Antibody design against Gem-associated protein 7

The target is Gem-associated protein 7 from Papilionoidea, possibly a single domain of it.

Target sequence: MKSESNDDQLSSKQDARAKLRESFLKAVNSLHGESCSIFTYEQSKLTGTFSSWKPDGSEVLIHDMKTPANIVMTSALLRTPDILAIQFDNPVVLKI

Starting antibody Fv, with its heavy (H:) and light (L:) chains each numbered sequentially: VH: EVQLVQSGAEVKKPGSSVKVSCKASGGTFSKYTISWVRQAPGQGLEWMGVIRLRLASIDYAQKFQGRVTITADESTSTAYMELSSLRSEDTAVYYCARMAKKDRTLFIDYWGQGTLVTVSS VL: NFMLTQPHSVSESPGKTVTISCTRSSGGDFELVVQWYQQRPGSAPTTVIYRNSNRLSGVPDRFSGSIDSSSNSASLTISGLKTEDEADYYCQSFDVPNLAHVFGGGTKLTVL

In silico complex, binder last:
């Protein structure tokens, strides 16, 4: 029995995931320096300047982050699981 | 066990203000999230606003923006809701409610007993 | 801003099953997450279900919640209906962009 078709299908799925991750990182890099609003699972809103998404996807770096209490933090790391959504103030155009 | 005990019923004239209190016990008040919800006679539940003590933040429903003020006194573990410029349609039972966070969801887990506010000329 | 629509009333006999629907209006870009509250006559509401299907402690397992993303709706199902289940039932969700809680109009359940 041929097992090569199963191995080929798995390898093809791994290639598709790598291409998707590369495209996502490209889009994330284009967002550097953009103003954003961060909605959290505590039903609150943070605002700030998007800097980067950690390569392993675990954390997001925000500059000049303003909390709901109007406290401004020069730099803040937000854990990805606490983030419901990030909304950017300006439209983002992705070039492939 | 968490308990929320509200102030007693009030009768008010149109144009006046009312301030309802909600005394909390059975937990760490400084970490509470407290919503205010009202219910007019024979009607449904209507969200008015929320205070998040841990985050020091407040949000109001758009309908009540400018007329409602939500505050808290941590020294007495008491939250307050003040509604100004009262009208007859503000006649309702006013509830305070504590919100819990579980499974990435905020939801009400304890309700106060309610405070009837009657607005009549 | 979205609205949650519930039937005004439903009725069913003891021992039967009833389903109460809750439909979110169009335009929601966020996951539909629904809570269910029960209010018996003359009493404050109590929480039955959070996050679509999770029962609070002490809620009988004959109460269940579900969601249908394709129709943008949630359902509360009560099987083995008892006379003490006669109450008003409210669905509730959170409007993320507006940071606002939204209640449905409520459903009066009559058990005959």
């Amino acid at each position: 029995m041929k097992s090569e078709s199963n191995d080929d299908q798995l390898s093809s799925k791994q290639d598709a995931r790598a291409k998707l991750r590369e495209s996502f990182l490209k889009a994330v890099n284009s967002l550097h320096g953009e103003s954003c609003s961060i909605f959290t699972y505590e039903q609150s809103k943070l605002t700030g300047t998007f800097s980067s998404w950690k390569p392993d996807g675990s954390e997001v770096l925000i500059h000049d982050m303003k909390t709901p209490a109007n406290i401004v933090m020069t730099s803040a790391l937000l854990r990805t699981p606490d983030i419901l959504a990030i909304q950017f103030d300006n439209p983002v155009v992705l070039k492939i | 066990e968490v308990q929320l005990v509200q102030s007693g019923a009030e009768v008010k004239k149109p144009g006046s203000s009312v301030k309802v209190s909600c005394k909390a016990s059975g937990g760490t008040f400084s970490k509470y999230t407290i919503s205010w919800v009202r219910q007019a006679p024979g009607q449904g539940l209507e969200w008015m606003g929320v205070i998040r003590l841990r985050l020091a933040s407040i949000d109001y429903a758009q309908k009540f923006q400018g007329r409602v003020t939500i505050t808290a006194d941590e020294s007495t573990s008491t939250a307050y809701m003040e509604l100004s410029s009262l009208r007859s349609e503000d006649t309702a039972v006013y509830y305070c409610a504590r919100m819990a966070k579980k499974d990435r969801t905020l939801f009400i887990d304890y309700w106060g007993q309610g405070t009837l506010v009657t607005v009549s000329s | 801003n979205f609205m949650l629509t519930q039937p005004h009333s439903v009725s069913e006999s003891p021992g039967k099953t009833v389903t109460i629907s809750c439909t979110r209006s169009s335009g929601g870009d966020f996951e539909l997450v629904v809570q269910w509250y029960q209010q018996r006559p003359g009493s404050a509401p109590t929480t039955v279900i959070y996050r679509n299907s999770n029962r609070l402690s002490g809620v009988p397992d004959r109460f269940s919640g579900s969601i249908d993303s394709s129709s943008n709706s949630a359902s509360l199902t009560i099987s083995g209906l008892k006379t003490e289940d006669e109450a008003d039932y409210y669905c509730q969700s959170f409007d993320v962009p507006n940071l606002a809680h939204v209640f449905g109009g409520g459903t009066k359940l009559t058990v005959l």

All structures and binding changes described here are computational predictions, not measurements.

Trial 1. H:Ser57, in CDR-H2, rests against target Pro68. What follows from changing H:Ser57 to Leu?

Result: The change is strongly disfavored by the calculation, and the starting design remains the template. No reliable binding arrangement emerges. The space beside Pro68 may be too tight for a larger side chain.

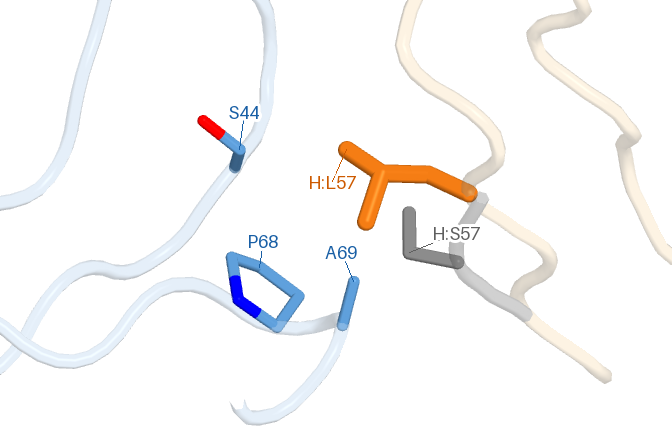
H:Ser57 to Leu, with the old side chain in gray, the new one in orange, and target Ser44, Pro68 and Ala69 in blue. Each close-up shows one of several predicted models, with close polar atoms joined by dashes; the text goes by what most predictions agree on, which may be fewer bonds.

Trial 2. H:Arg54 in CDR-H2 and H:Lys101 in CDR-H3 both form salt bridges with target Glu42, and the lysine also lies against it. How does the design fare with H:Arg54 to Ser and H:Lys101 to Leu?

Result: The pair is predicted to be beneficial and enters the template. H:Ser54 only grazes Glu42, while H:Leu101 keeps the packing. Nonpolar contact may serve better here than salt bridges, which carry a cost in shedding water, but neither change can be credited alone.

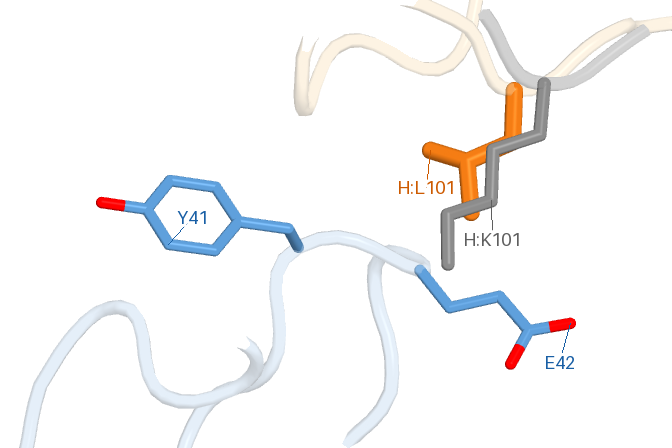
H:Lys101 to Leu, beside target Tyr41 and Glu42.

Trial 3. L:Leu99, in CDR-L3, lies across the target strand residues Phe39, Ser44 and Lys45. What is the effect of L:Leu99 to Pro?

Result: This variant is inferior by the score and is set aside. It cannot be placed on the target with confidence. Proline has less reach than leucine and restricts the backbone, either of which could spoil the loop's fit.

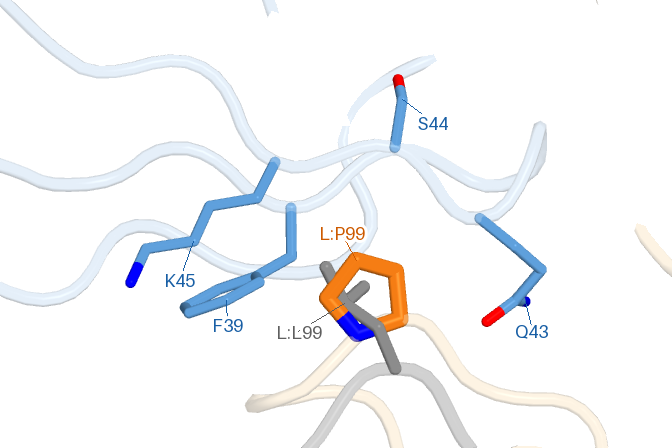
L:Leu99 to Pro, with target Phe39, Gln43, Ser44 and Lys45.

Trial 4. Neither H:Tyr32 in CDR-H1 nor H:Ala100 in CDR-H3 consistently touches the target. What happens with H:Tyr32 to Phe and H:Ala100 to Leu?

Result: The pair is predicted to be neutral, so the template stands. The new residues also lack lasting target contacts, which probably explains why the added hydrophobicity makes little difference.

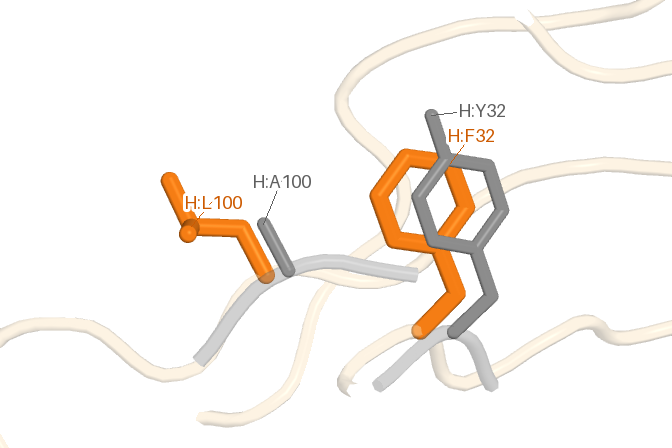
H:Tyr32 to Phe and H:Ala100 to Leu, with no target residue near enough to draw.

Trial 5. H:Leu106, in CDR-H3, sits against target Gln43 and makes a backbone hydrogen bond to it. How does H:Leu106 to Pro compare?

Result: The calculation disfavors it, and leucine stays. H:Pro106 merely brushes target Tyr41 and Gln43, and the hydrogen bond from L:His101 to Gln43 disappears too. Proline's compact ring and missing amide hydrogen plausibly cost both the packing and the backbone bond.

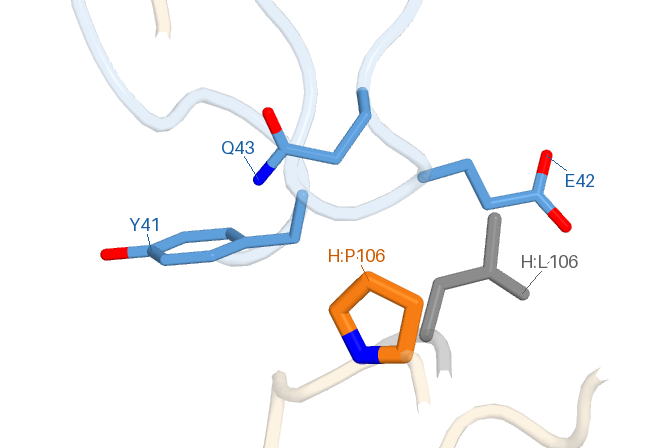
H:Leu106 to Pro, near target Tyr41, Glu42 and Gln43.

Trial 6. L:Phe94, in CDR-L3, presses on the same target Gln43 that H:Leu106 holds by packing and a backbone bond. What comes of combining H:Leu106 to Gly with L:Phe94 to Asn?

Result: The combination is predicted to be highly deleterious and is dropped. The modelled complex is too uncertain for contacts to be read. Removing two large nonpolar side chains probably leaves Gln43 poorly enclosed, though their separate shares are unknown.

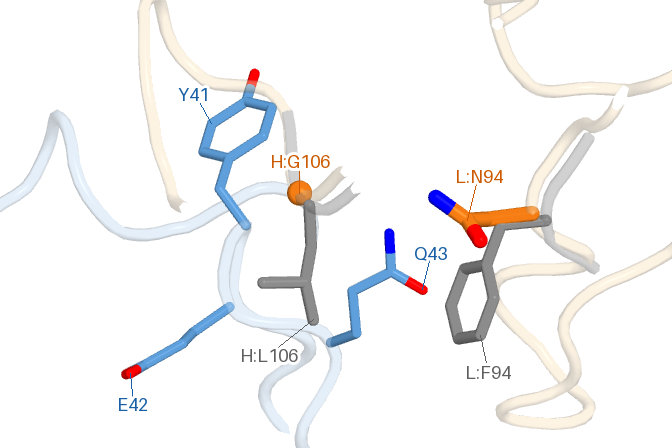
H:Leu106 to Gly and L:Phe94 to Asn, with target Tyr41, Glu42 and Gln43.

Trial 7. H:Arg104, in CDR-H3, lies against target Tyr41 and the helix residue Pro81, and hydrogen bonds to the Pro81 backbone. L:Val96, in CDR-L3, meets target Phe39 and Leu84. What do H:Arg104 to Phe and L:Val96 to Phe do together?

Result: By the score, the variant is far inferior to the template, which is retained. No dependable binding geometry is found. Phenylalanine cannot supply arginine's hydrogen bond, and a ring may crowd the space that valine fills, so either change or both could be responsible.

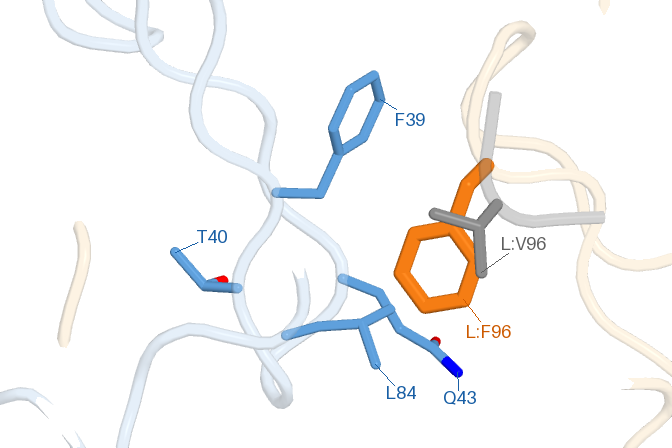
L:Val96 to Phe, among target Phe39, Thr40, Gln43 and Leu84.

Trial 8. What if the only change is H:Arg104 to Tyr, replacing the residue that spans target Tyr41 and Pro81?

Result: Tyrosine is disfavored by the calculation and is not adopted. It still meets Tyr41 but loses both the packing and the hydrogen bond at Pro81. A rigid ring seems unable to place a donor where arginine's flexible chain can.

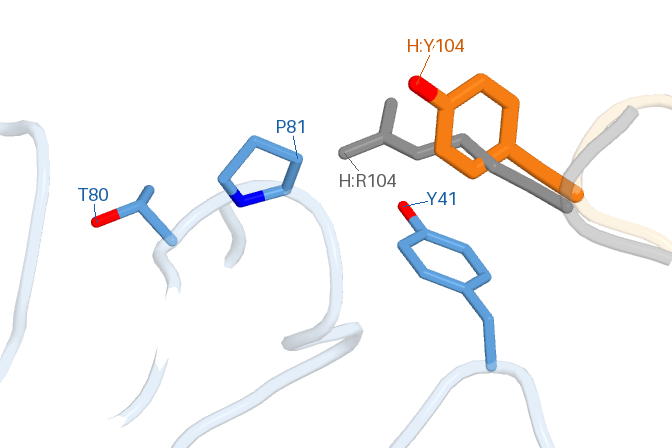
H:Arg104 to Tyr, with target Tyr41, Thr80 and Pro81.

Trial 9. L:Pro97, in CDR-L3, makes only glancing contact with target Phe39. How does L:Pro97 to Phe fare?

Result: The two designs are about level by the score, and proline stays. The new ring settles against target Phe39 and Gln87, while L:Leu99 loses its contact with target Ser44. The gain and the loss may cancel.

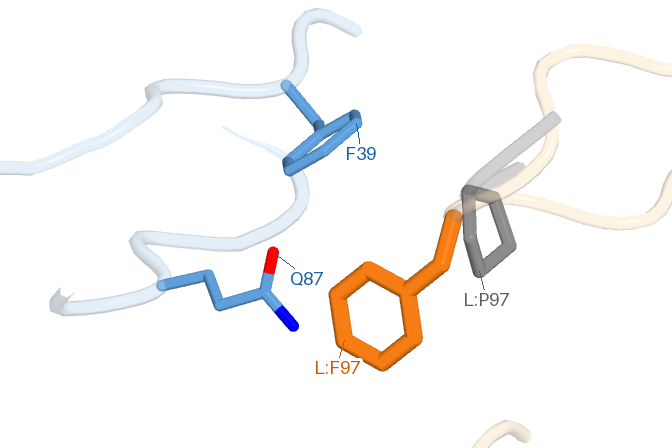
L:Pro97 to Phe, beside target Phe39 and Gln87.

Trial 10. H:Arg52, in CDR-H2, hydrogen bonds to the backbone of target Gln43. What is the outcome of H:Arg52 to Lys?

Result: The calculation favors lysine, which joins the template. It preserves the hydrogen bond and also lies snugly against Gln43. Its smaller charged tip probably allows a closer fit than arginine's broad guanidinium group.

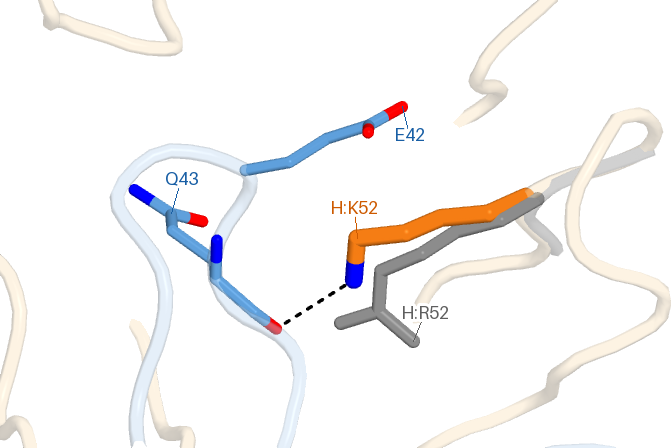
H:Arg52 to Lys, with target Glu42 and Gln43.

Trial 11. H:Ala56, in CDR-H2, skims the target loop residues Pro68 and Ala69. What does H:Ala56 to Gly do?

Result: This change is predicted to be neutral and is not carried forward. Glycine retains just a faint contact with Ala69, suggesting that the alanine methyl group contributes little.

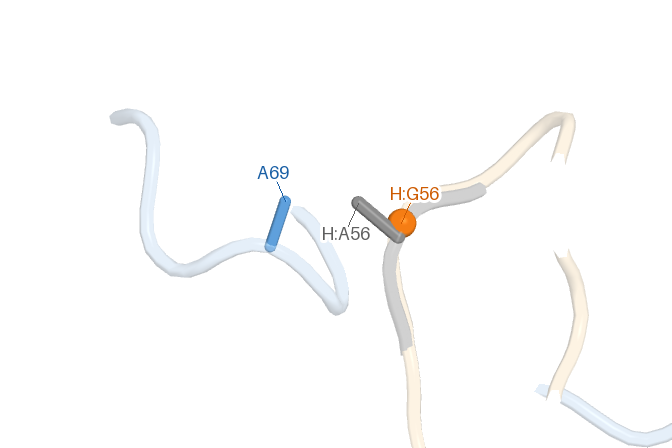
H:Ala56 to Gly, near target Ala69.

Trial 12. H:Leu55, in CDR-H2, leans on target Glu42, while L:Leu99 covers target Phe39, Ser44 and Lys45. What follows from H:Leu55 to Ile with L:Leu99 to Val?

Result: The pair is predicted to be deleterious, and both leucines stay. H:Ile55 hardly reaches Glu42 and Ser44, and L:Val99 holds only Lys45, although H:Lys52 gains contact with Glu42. Side chains that branch next to the backbone may cover these surfaces less well, but the two effects cannot be separated.

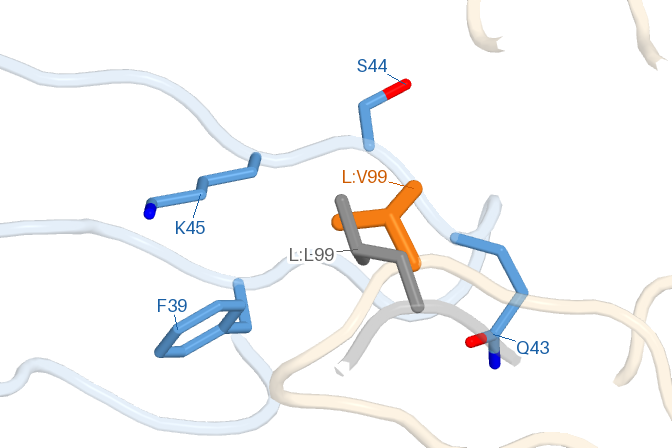
L:Leu99 to Val, with target Phe39, Gln43, Ser44 and Lys45.

Trial 13. L:Phe94 contacts target Gln43, and L:Leu99 contacts the nearby target Phe39, Ser44 and Lys45. How does the design respond to L:Phe94 to Thr and L:Leu99 to Glu?

Result: The calculation heavily disfavors the pair, leaving the template unchanged. The antibody's position on the target becomes uncertain. Lost nonpolar packing from CDR-L3 is a likely cause, though the trial does not show which position matters more.

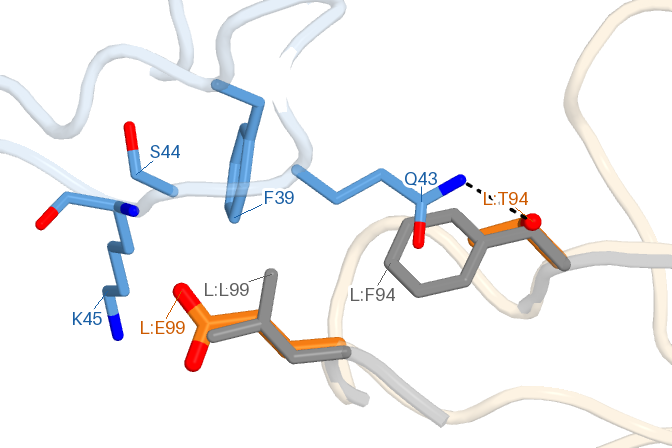
L:Leu99 to Glu and L:Phe94 to Thr, with target Phe39, Gln43, Ser44 and Lys45.

Trial 14. L:His101, in CDR-L3, hydrogen bonds to target Gln43. What is the effect of L:His101 to Leu?

Result: The calculation has no clear preference, so the template is kept. Leucine makes no persistent target contact, which suggests that the histidine's hydrogen bond brings little net benefit.

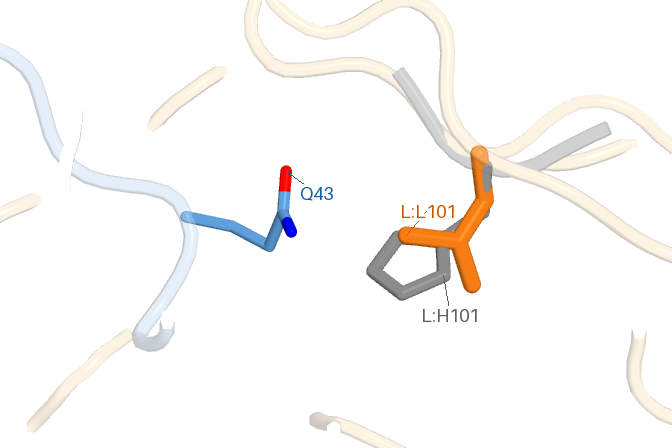
L:His101 to Leu, near target Gln43.

Trial 15. H:Arg104 still contacts target Tyr41 and Pro81 and bonds to the Pro81 backbone. How does H:Arg104 to Trp compare?

Result: Tryptophan is inferior by the score, and arginine remains. Like tyrosine, it keeps Tyr41 and gives up Pro81. The repeated pattern suggests that reaching Pro81 matters more than offering Tyr41 an aromatic partner.

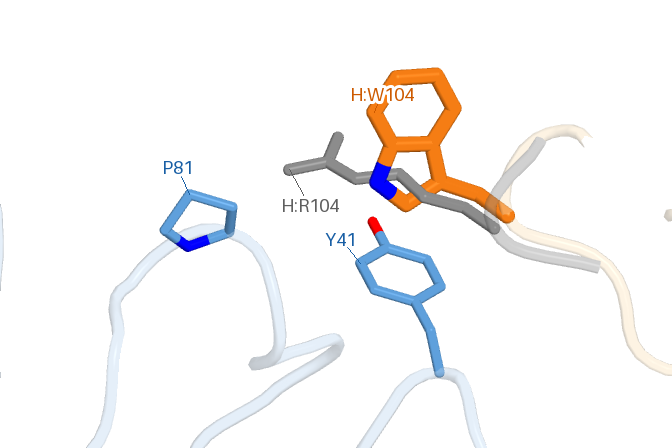
H:Arg104 to Trp, with target Tyr41 and Pro81.

Trial 16. L:His101 has its hydrogen bond to target Gln43 in the template. What happens with L:His101 to Asn?

Result: The variant is superior by the score and becomes the template. Asparagine only lightly touches Gln43, so the contacts do not explain the gain. Since leucine is neutral here, a small polar residue may simply suit this spot better.

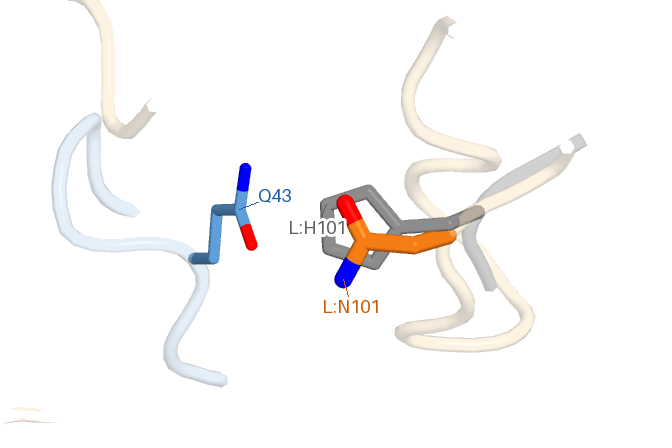
L:His101 to Asn, near target Gln43.

The best design overall carries H:Arg52 to Lys, H:Arg54 to Ser, H:Lys101 to Leu and L:His101 to Asn. It is far superior to the start by the score, and its interface is predicted with moderate confidence.

Final design: VH: EVQLVQSGAEVKKPGSSVKVSCKASGGTFSKYTISWVRQAPGQGLEWMGVIKLSLASIDYAQKFQGRVTITADESTSTAYMELSSLRSEDTAVYYCARMALKDRTLFIDYWGQGTLVTVSS VL: NFMLTQPHSVSESPGKTVTISCTRSSGGDFELVVQWYQQRPGSAPTTVIYRNSNRLSGVPDRFSGSIDSSSNSASLTISGLKTEDEADYYCQSFDVPNLANVFGGGTKLTVL

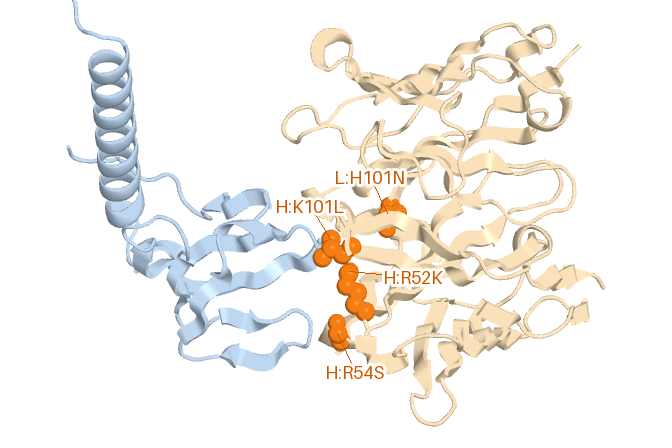
The whole final complex, with the target in pale blue, the binder in pale orange, and side chains that differ from the start as orange spheres.

The predictions favor a binder that surrounds target Gln43. Lysine at H:52 offers packing and a hydrogen bond to the target backbone, and leucine at H:106 adds packing and a backbone bond of its own. Phenylalanine at L:94 appears worth keeping, although it is tested only in paired changes. At L:101, asparagine is preferred, and a hydrogen bond to Gln43 seems dispensable.

Around this center, the predictions favor arginine at H:104, reaching both target Tyr41 and Pro81, and leucine at L:99, against target Ser44 and Lys45. A small serine at H:57 suits target Pro68. Near target Glu42, H:Ser54 together with H:Leu101 is preferred to the two salt bridges. In the final model, L:Val96 covers target Phe39 and Leu84, and L:Phe30 in CDR-L1 also meets Leu84.

The changes predicted to weaken binding are leucine at H:57, aromatic rings at H:104, and proline at H:106 or L:99. Paired changes that shrink the nonpolar side chains at H:106, L:94 and L:99, or make them polar, are disfavored as well.